Engineer: The target is a thioesterase domain-containing protein from Candidatus Marsarchaeota group 1: MGFKLEKFGEGEVELSFSFSERIARRGGIVHGGVVMYSLDSAAGLAVMSLNEGVDQLTIELKVNFLEPLKHSPFKAKGRVLRMGSATAVAEGEVIDAKGTLCAKALGTWFLVKKGLQTPSSSFNK

The starting nanobody, numbered sequentially, is: QVQLQESGGGLVQAGGSLRLSCAASGRTAVLYAMGWFRQAPGKEREFVATINLIGGGIYYTDSVKGRFTISRDNAKNTVYLQMNSLKPDDTAVYYCAATTYVHAPHDDPESYEYWGQGTQVTVSS

Modelled complex:
């Protein structure tokens, strides 16, 4: 089922997701790629909640993995730090059900304005 | 918690048009996407169209591209399906669907948590 949208708006997003074998790696812990995806999604959606343009593109996302995701369910939180005219900066974090900070991210998004549409991509939508 | 109500179905001659509406009501939920599926007698429920309420992505099954248009009312949790150039093969019960899950496959019925009761569309020759 994936990532459930719990909060959206005003530069803040909260997603929830649960452990399942489909997102685990060998050893029974959540795959780091899934953690990165949750951070990109939460922080990116936070930017989207303030983006008045027509699209946005991730330029970079740096992730620090701090603790394994042990106690399901997990929350991925995104928060905008700065909305500029061409770019936005947002942070993300993943916490487990016990409140442990499991990962932290900082990223930058390019803001696509009306009239400067990037090429439409079927793989994005 | 979320209730979906379809309207606008009916009988129409081939080549005609219909506009379906789907209104979401109930407790406020953060809906990520809403869309339409259809089921003809003896067939599996199939994807027709979806619109992301966040980010604005729009998707159609191939057989309806150019003939059907999905849209939304920005002021209300309502989506519409404008169906033009209708064919007898479009005859089905049309179901509205909605999800809170981010980035779930848009054409998979299992991506959607909430379903309407359906509205019959019948296209005669």
């Amino acid at each position: 089922m994936g990532f459930k949208l719990e909060k959206f708006g005003e530069g803040e997003v909260e997603l929830s997701f649960s452990f399942s074998e489909r997102i685990a790696r060998r050893g029974g812990i959540v795959h780091g790629g899934v953690v990165m995806y949750s951070l990109d999604s939460a922080a990116g959606l936070a930017v989207m909640s303030l983006n008045e343009g027509v699209d946005q593109l991730t330029i970079e996302l740096k992730v620090n993995f701090l603790e394994p995701l042990k106690h399901s369910p997990f929350k991925a939180k995104g928060r905008v730090l700065r909305m500029g005219s061409a770019t936005a900066v947002a942070e993300g974090e993943v916490i487990d059900a016990k409140g442990t900070l499991c990962a932290k991210a900082l990223g930058t998004w390019f803001l696509v304005k009306k009239g400067l549409q990037t090429p439409s991509s079927s793989f994005n939508k | 918690q979320v209730q979906l109500q379809e309207s606008g179905g009916g009988l129409v001659q081939a080549g005609g048009s219909l506009r379906l509406s789907c209104a979401a009501s109930g407790r406020t939920a953060v809906l990520y996407a809403m869309g339409w599926f259809r089921q003809a007698p003896g067939k599996e429920r199939e994807f027709v169209a979806t619109i992301n309420l966040i980010g604005g992505g729009i998707y159609y099954t191939d057989s309806v591209k150019g003939r059907f248009t999905i849209s939304r009312d920005n002021a209300k949790n309502t989506v519409y399906l404008q169906m033009n150039s209708l064919k007898p093969d479009d005859t089905a019960v049309y179901y509205c669907a909605a999800t809170t899950y981010v980035h779930a496959p848009h054409d998979d019925p299992e991506s959607y948590e909430y379903w309407g009761q359906g509205t019959q569309v019948t296209v005669s020759s």

Analyst: All structures and binding effects here are computed predictions, not measurements.

Engineer: What does I54L/T100W/V102F do to the nanobody?

Analyst: It ranks far lower than the start. Originally, I54 in CDR2 contacts target F8, while T100 and V102 in CDR3 make backbone hydrogen bonds with target L5 and F3. The variant has no reliable placement; perhaps the two aromatics crowd that backbone pairing.

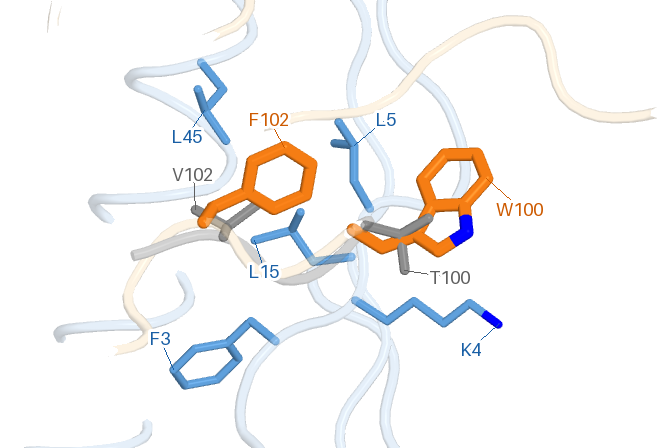
V102F and T100W are overlaid on the earlier pose near target F3, K4, L5 and L45, with old side chains gray, new ones orange and target residues blue. Each close-up shows one of several predicted models, with close polar atoms joined by dashes; the discussion ignores those that don't recur across predictions.

Engineer: And A29S/A33S/Y101W?

Analyst: Predicted affinity is higher, making this the running best. In CDR1, S29 now grazes target F8, while position 33 still lacks steady contact. W101 keeps target G2, F3 and K4 but drops M1. Binder R27 gains a hydrogen bond to target E6's backbone, and binder E113 a salt bridge with target K4. These may contribute, but no mutation is isolated.

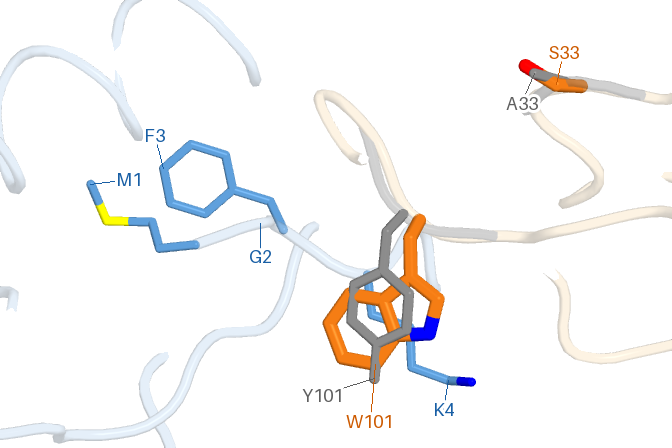
Y101W and A33S appear with target M1, G2, F3 and K4.

Engineer: What about S29A/H103N?

Analyst: It scores below the running best. H103 in CDR3 rests against target F3 and Y37 and hydrogen-bonds to S41; asparagine offers only a hydrogen bond to Y37. Losing the ring may matter, though binder position 29 also loses its light contact.

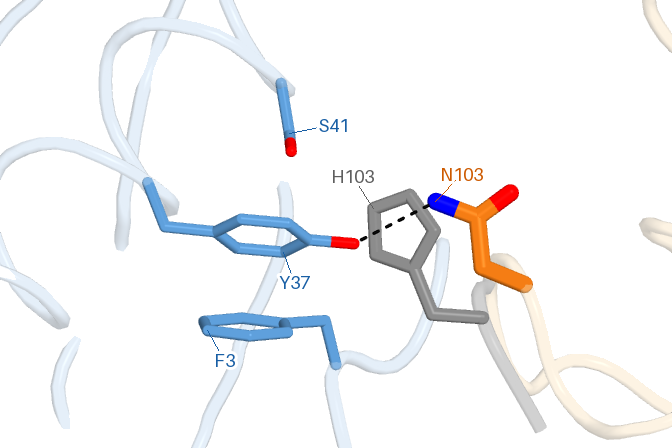
H103N is shown beside target F3, Y37 and S41.

Engineer: How does Y32G/I54A fare?

Analyst: It is expected to hurt badly. Binder A54 keeps target F8 but loses M48, and G32 in CDR1 grazes target L5 instead of L45. Both mutations remove nonpolar bulk, and glycine may loosen the loop.

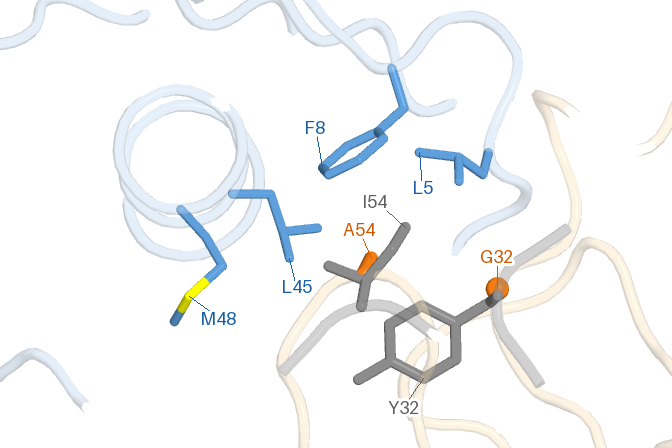
I54A and Y32G appear with target L5, F8, L45 and M48.

Engineer: And R27L/I54T?

Analyst: Predicted affinity is lower. Leucine in CDR1 loses arginine's hydrogen bond to target E6. Threonine still reaches target F8 and M48, but its hydroxyl probably suits those oily neighbors less well.

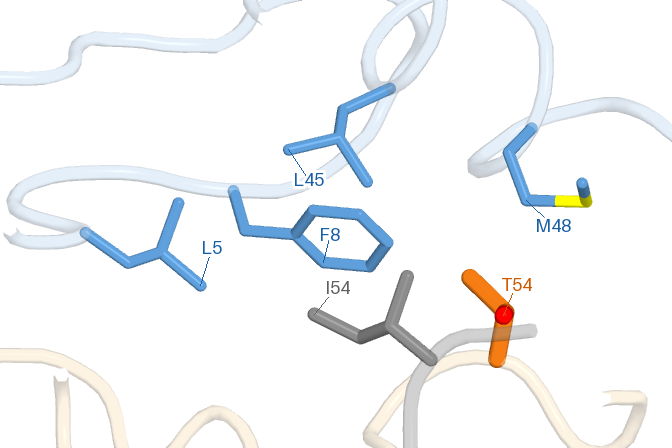
I54T is drawn with target L5, F8, L45 and M48.

Engineer: What happens with R27N/I54W?

Analyst: This variant ranks lower. The bond to target E6 goes again, and tryptophan, despite its size, contacts target F8 without M48. Either loss could be responsible.

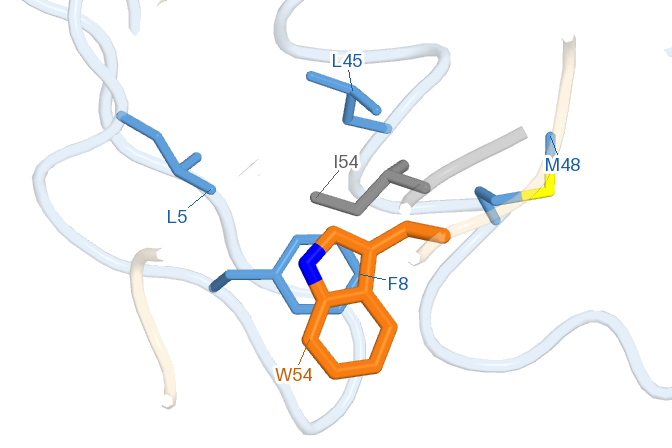
I54W is shown near target L5, F8, L45 and M48.

Engineer: How about S29L/V30I/T100G?

Analyst: It scores far below the running best, where V30 in CDR1 nestles against target L5 and E6. The variant cannot be placed with confidence, so crowding in CDR1 or glycine loosening CDR3 are only guesses.

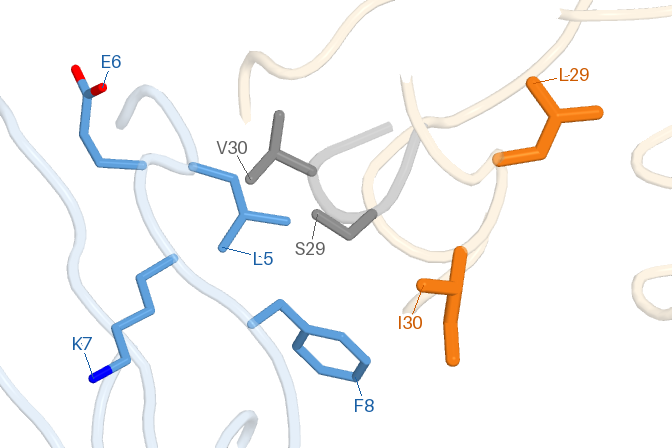
V30I and S29L are overlaid on the earlier pose beside target L5, E6, K7 and F8.

Engineer: And V30M/Y32Q/H103V?

Analyst: Predicted affinity is much lower. The mutations replace side chains facing target L5, L45 and Y37 at once, and valine cannot make histidine's side-chain hydrogen bond. Without a dependable structure, the cause stays open.

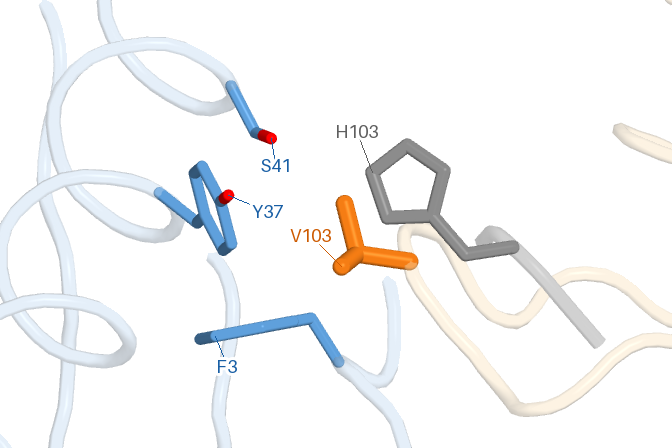
H103V appears with target F3, Y37 and S41.

Engineer: What does V30Y/I54L/E113Y do?

Analyst: It ranks far lower, and its binding geometry is uncertain. Tyrosine at 113 in CDR3 lacks the charge for the salt bridge with target K4, and binder Y30 may be too bulky beside target L5.

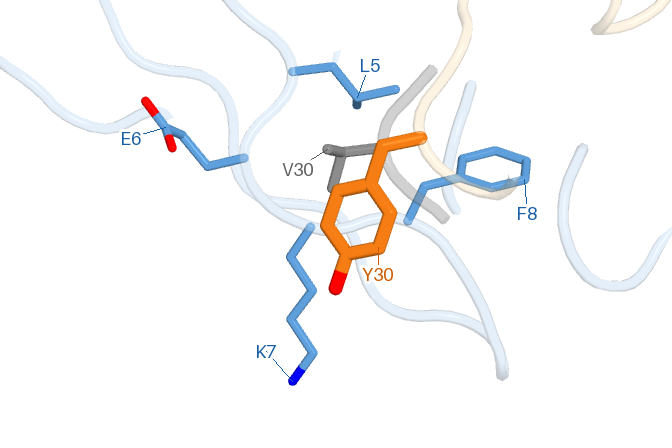
V30Y is drawn beside target L5, E6, K7 and F8.

Engineer: What about Y32W/T100M/H103I?

Analyst: It is expected to hurt substantially. Binder W32 gains fuller contact with target L45, and M100 reaches target K4. However, binder V102 loses L45, E113 loses its salt bridge, and I103 cannot hydrogen-bond to target S41. The larger residues may displace more useful partners.

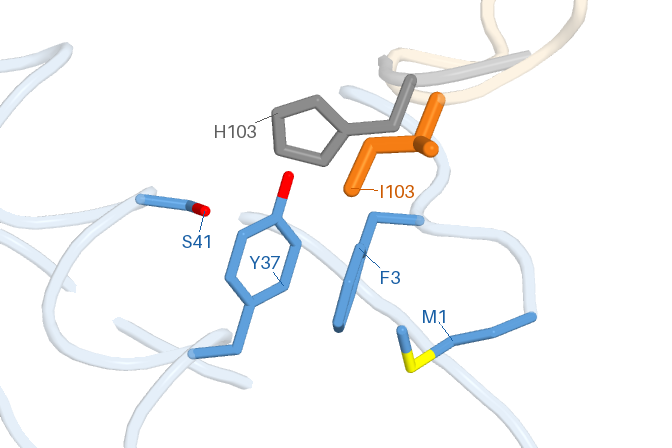
H103I is shown with target M1, F3, Y37 and S41.

Engineer: And I54L/V102A?

Analyst: It scores below the running best. Binder A102 keeps the backbone bond to target F3 but loses the packing against F3 and L45, suggesting alanine is too small. Binder L54 also trades target M48 for L45, which could contribute.

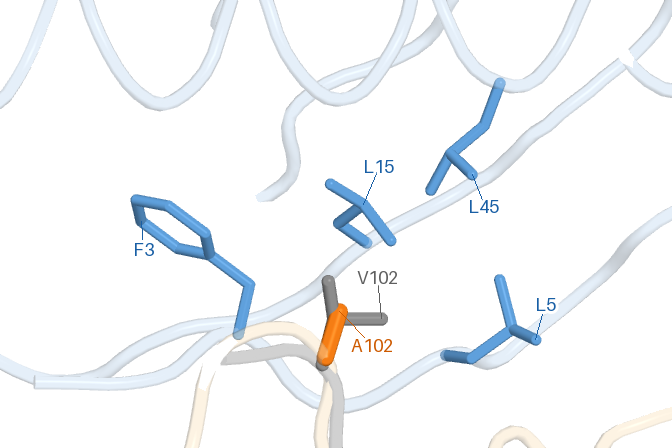
V102A appears among target F3, L5, L15 and L45.

Engineer: How does T100W/V102Y compare?

Analyst: Predicted affinity is far lower. Both positions normally pair with the target's backbone, and no trustworthy pose emerges. As in the earlier variant with aromatics at both, crowding is plausible, but neither mutation can be blamed alone.

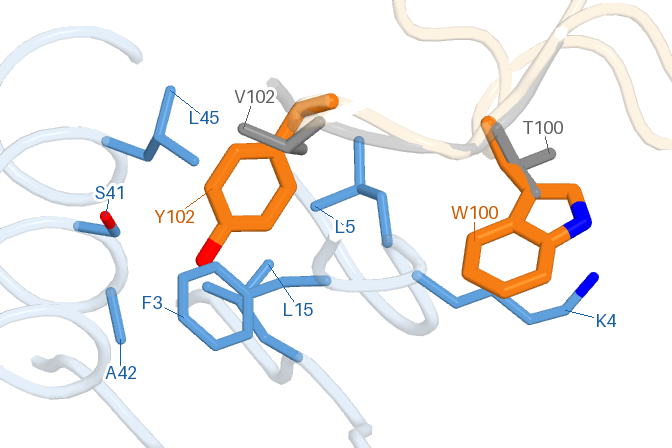
V102Y and T100W are overlaid on the earlier pose near target F3, K4, L5, L15 and L45.

Engineer: What about R27K/S29T/G55D?

Analyst: It ranks about level, so the running best stays. Lysine merely brushes target E6, where arginine made a hydrogen bond, and threonine still grazes target F8. D55 in CDR2 contacts target M48 more fully than glycine, so gain and loss may cancel.

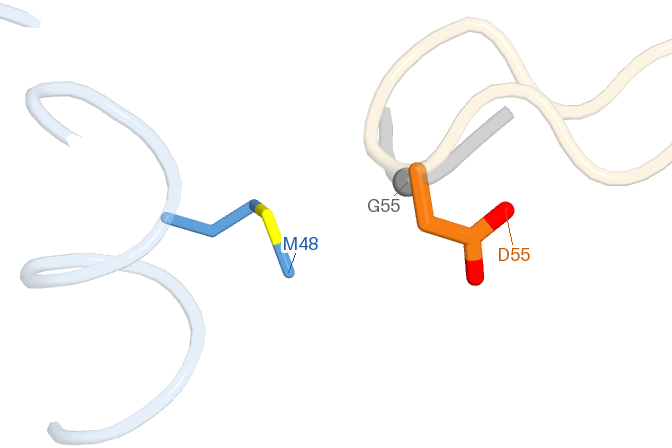
G55D is drawn beside target M48.

Engineer: And R27T/G55E?

Analyst: This pair is expected to hurt. Binder E55 lies against target L45 and M48, but binder I54 loses M48, and the hydrogen bonds to target E6 and S41 disappear. The new contacts apparently fail to compensate.

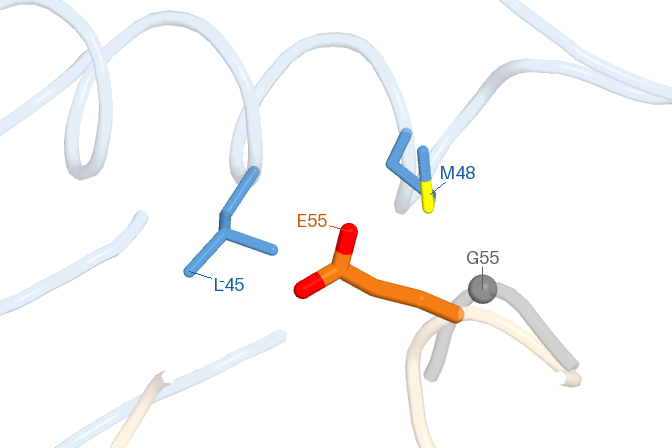
G55E appears with target L45 and M48.

Engineer: What does W101Y/V102I do?

Analyst: It scores above the running best and replaces it. The restored Y101 covers target G2, F3 and K4 as tryptophan does. Binder I102 keeps valine's contacts and adds target L15, although binder H103 loses its bond to target S41. Isoleucine's extra carbon plausibly fills hydrophobic space, but the two mutations are not separated.

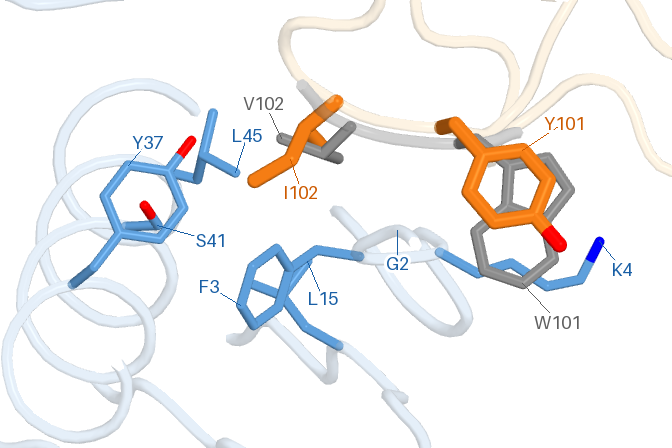
V102I and W101Y are shown with target G2, F3, K4, L15 and L45.

Engineer: How about V30F/Y32F?

Analyst: It ranks much lower than the new running best. Binder F30 keeps target E6 and K7 but loses L5, and binder R27 loses its bond to E6's backbone. F32 still only skims the target. A ring may fit poorly at 30, though the missing hydroxyl at 32 could also matter.

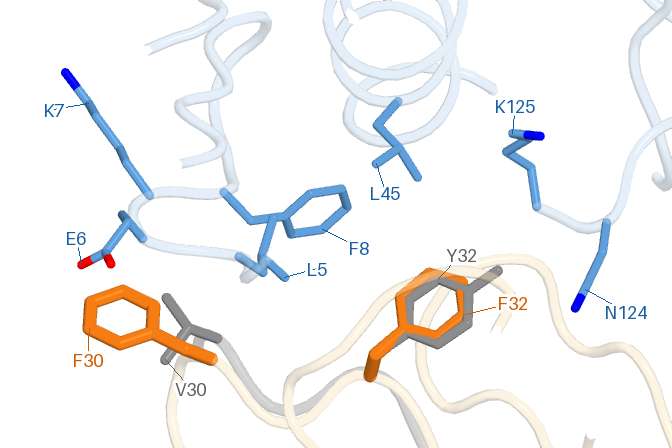
V30F and Y32F appear with target L5, E6, K7, L45 and N124.

Engineer: And R27V/Y32L?

Analyst: Predicted affinity is far lower. Valine forfeits arginine's hydrogen bond and salt bridge with target E6, and binder E113 loses its bridge to target K4. Leucine brushes target L5 instead of L45. The lost charge pairs are a plausible cause, as is the lost ring.

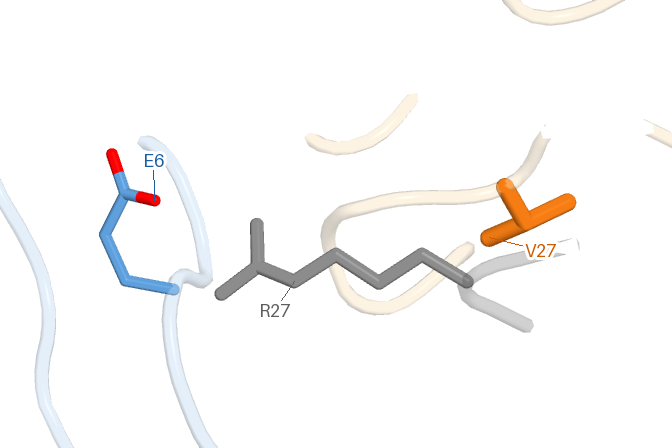
R27V is drawn beside target E6.

Engineer: Which design is best overall?

Analyst: The one carrying A29S/A33S/V102I, with position 101 back to tyrosine. It ranks far higher than the start, and its interface is confidently predicted: QVQLQESGGGLVQAGGSLRLSCAASGRTSVLYSMGWFRQAPGKEREFVATINLIGGGIYYTDSVKGRFTISRDNAKNTVYLQMNSLKPDDTAVYYCAATTYIHAPHDDPESYEYWGQGTQVTVSS

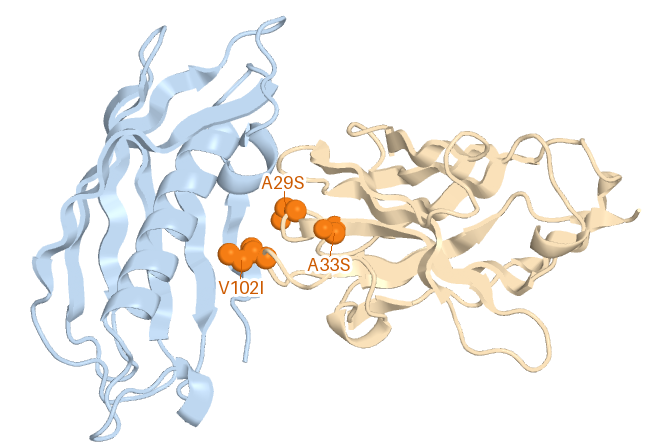
The final complex shows the target pale blue and the binder pale orange, with A29S, A33S and V102I as orange spheres.

Engineer: What does this target want from a binder?

Analyst: The predictions favor a CDR3 whose backbone pairs with target L5 and F3 through positions 100 and 102. They prefer threonine at 100, an aromatic at 101 across target G2 to K4, and isoleucine at 102 against target F3, L15 and L45. Histidine suits 103, where it ends up hydrogen-bonded to target Y37.

Around that core, they favor compact hydrophobic residues, binder V30 on target L5 and binder I54 on target F8 and M48, plus complementary charges, binder R27 for target E6 and binder E113 for target K4.

They disfavor paired aromatics at 100 and 102, alanine at 102, larger residues at 30, uncharged ones at 27, and replacing binder I54, H103 or even the lightly contacting Y32. Every variant combines mutations, so each preference remains an inference.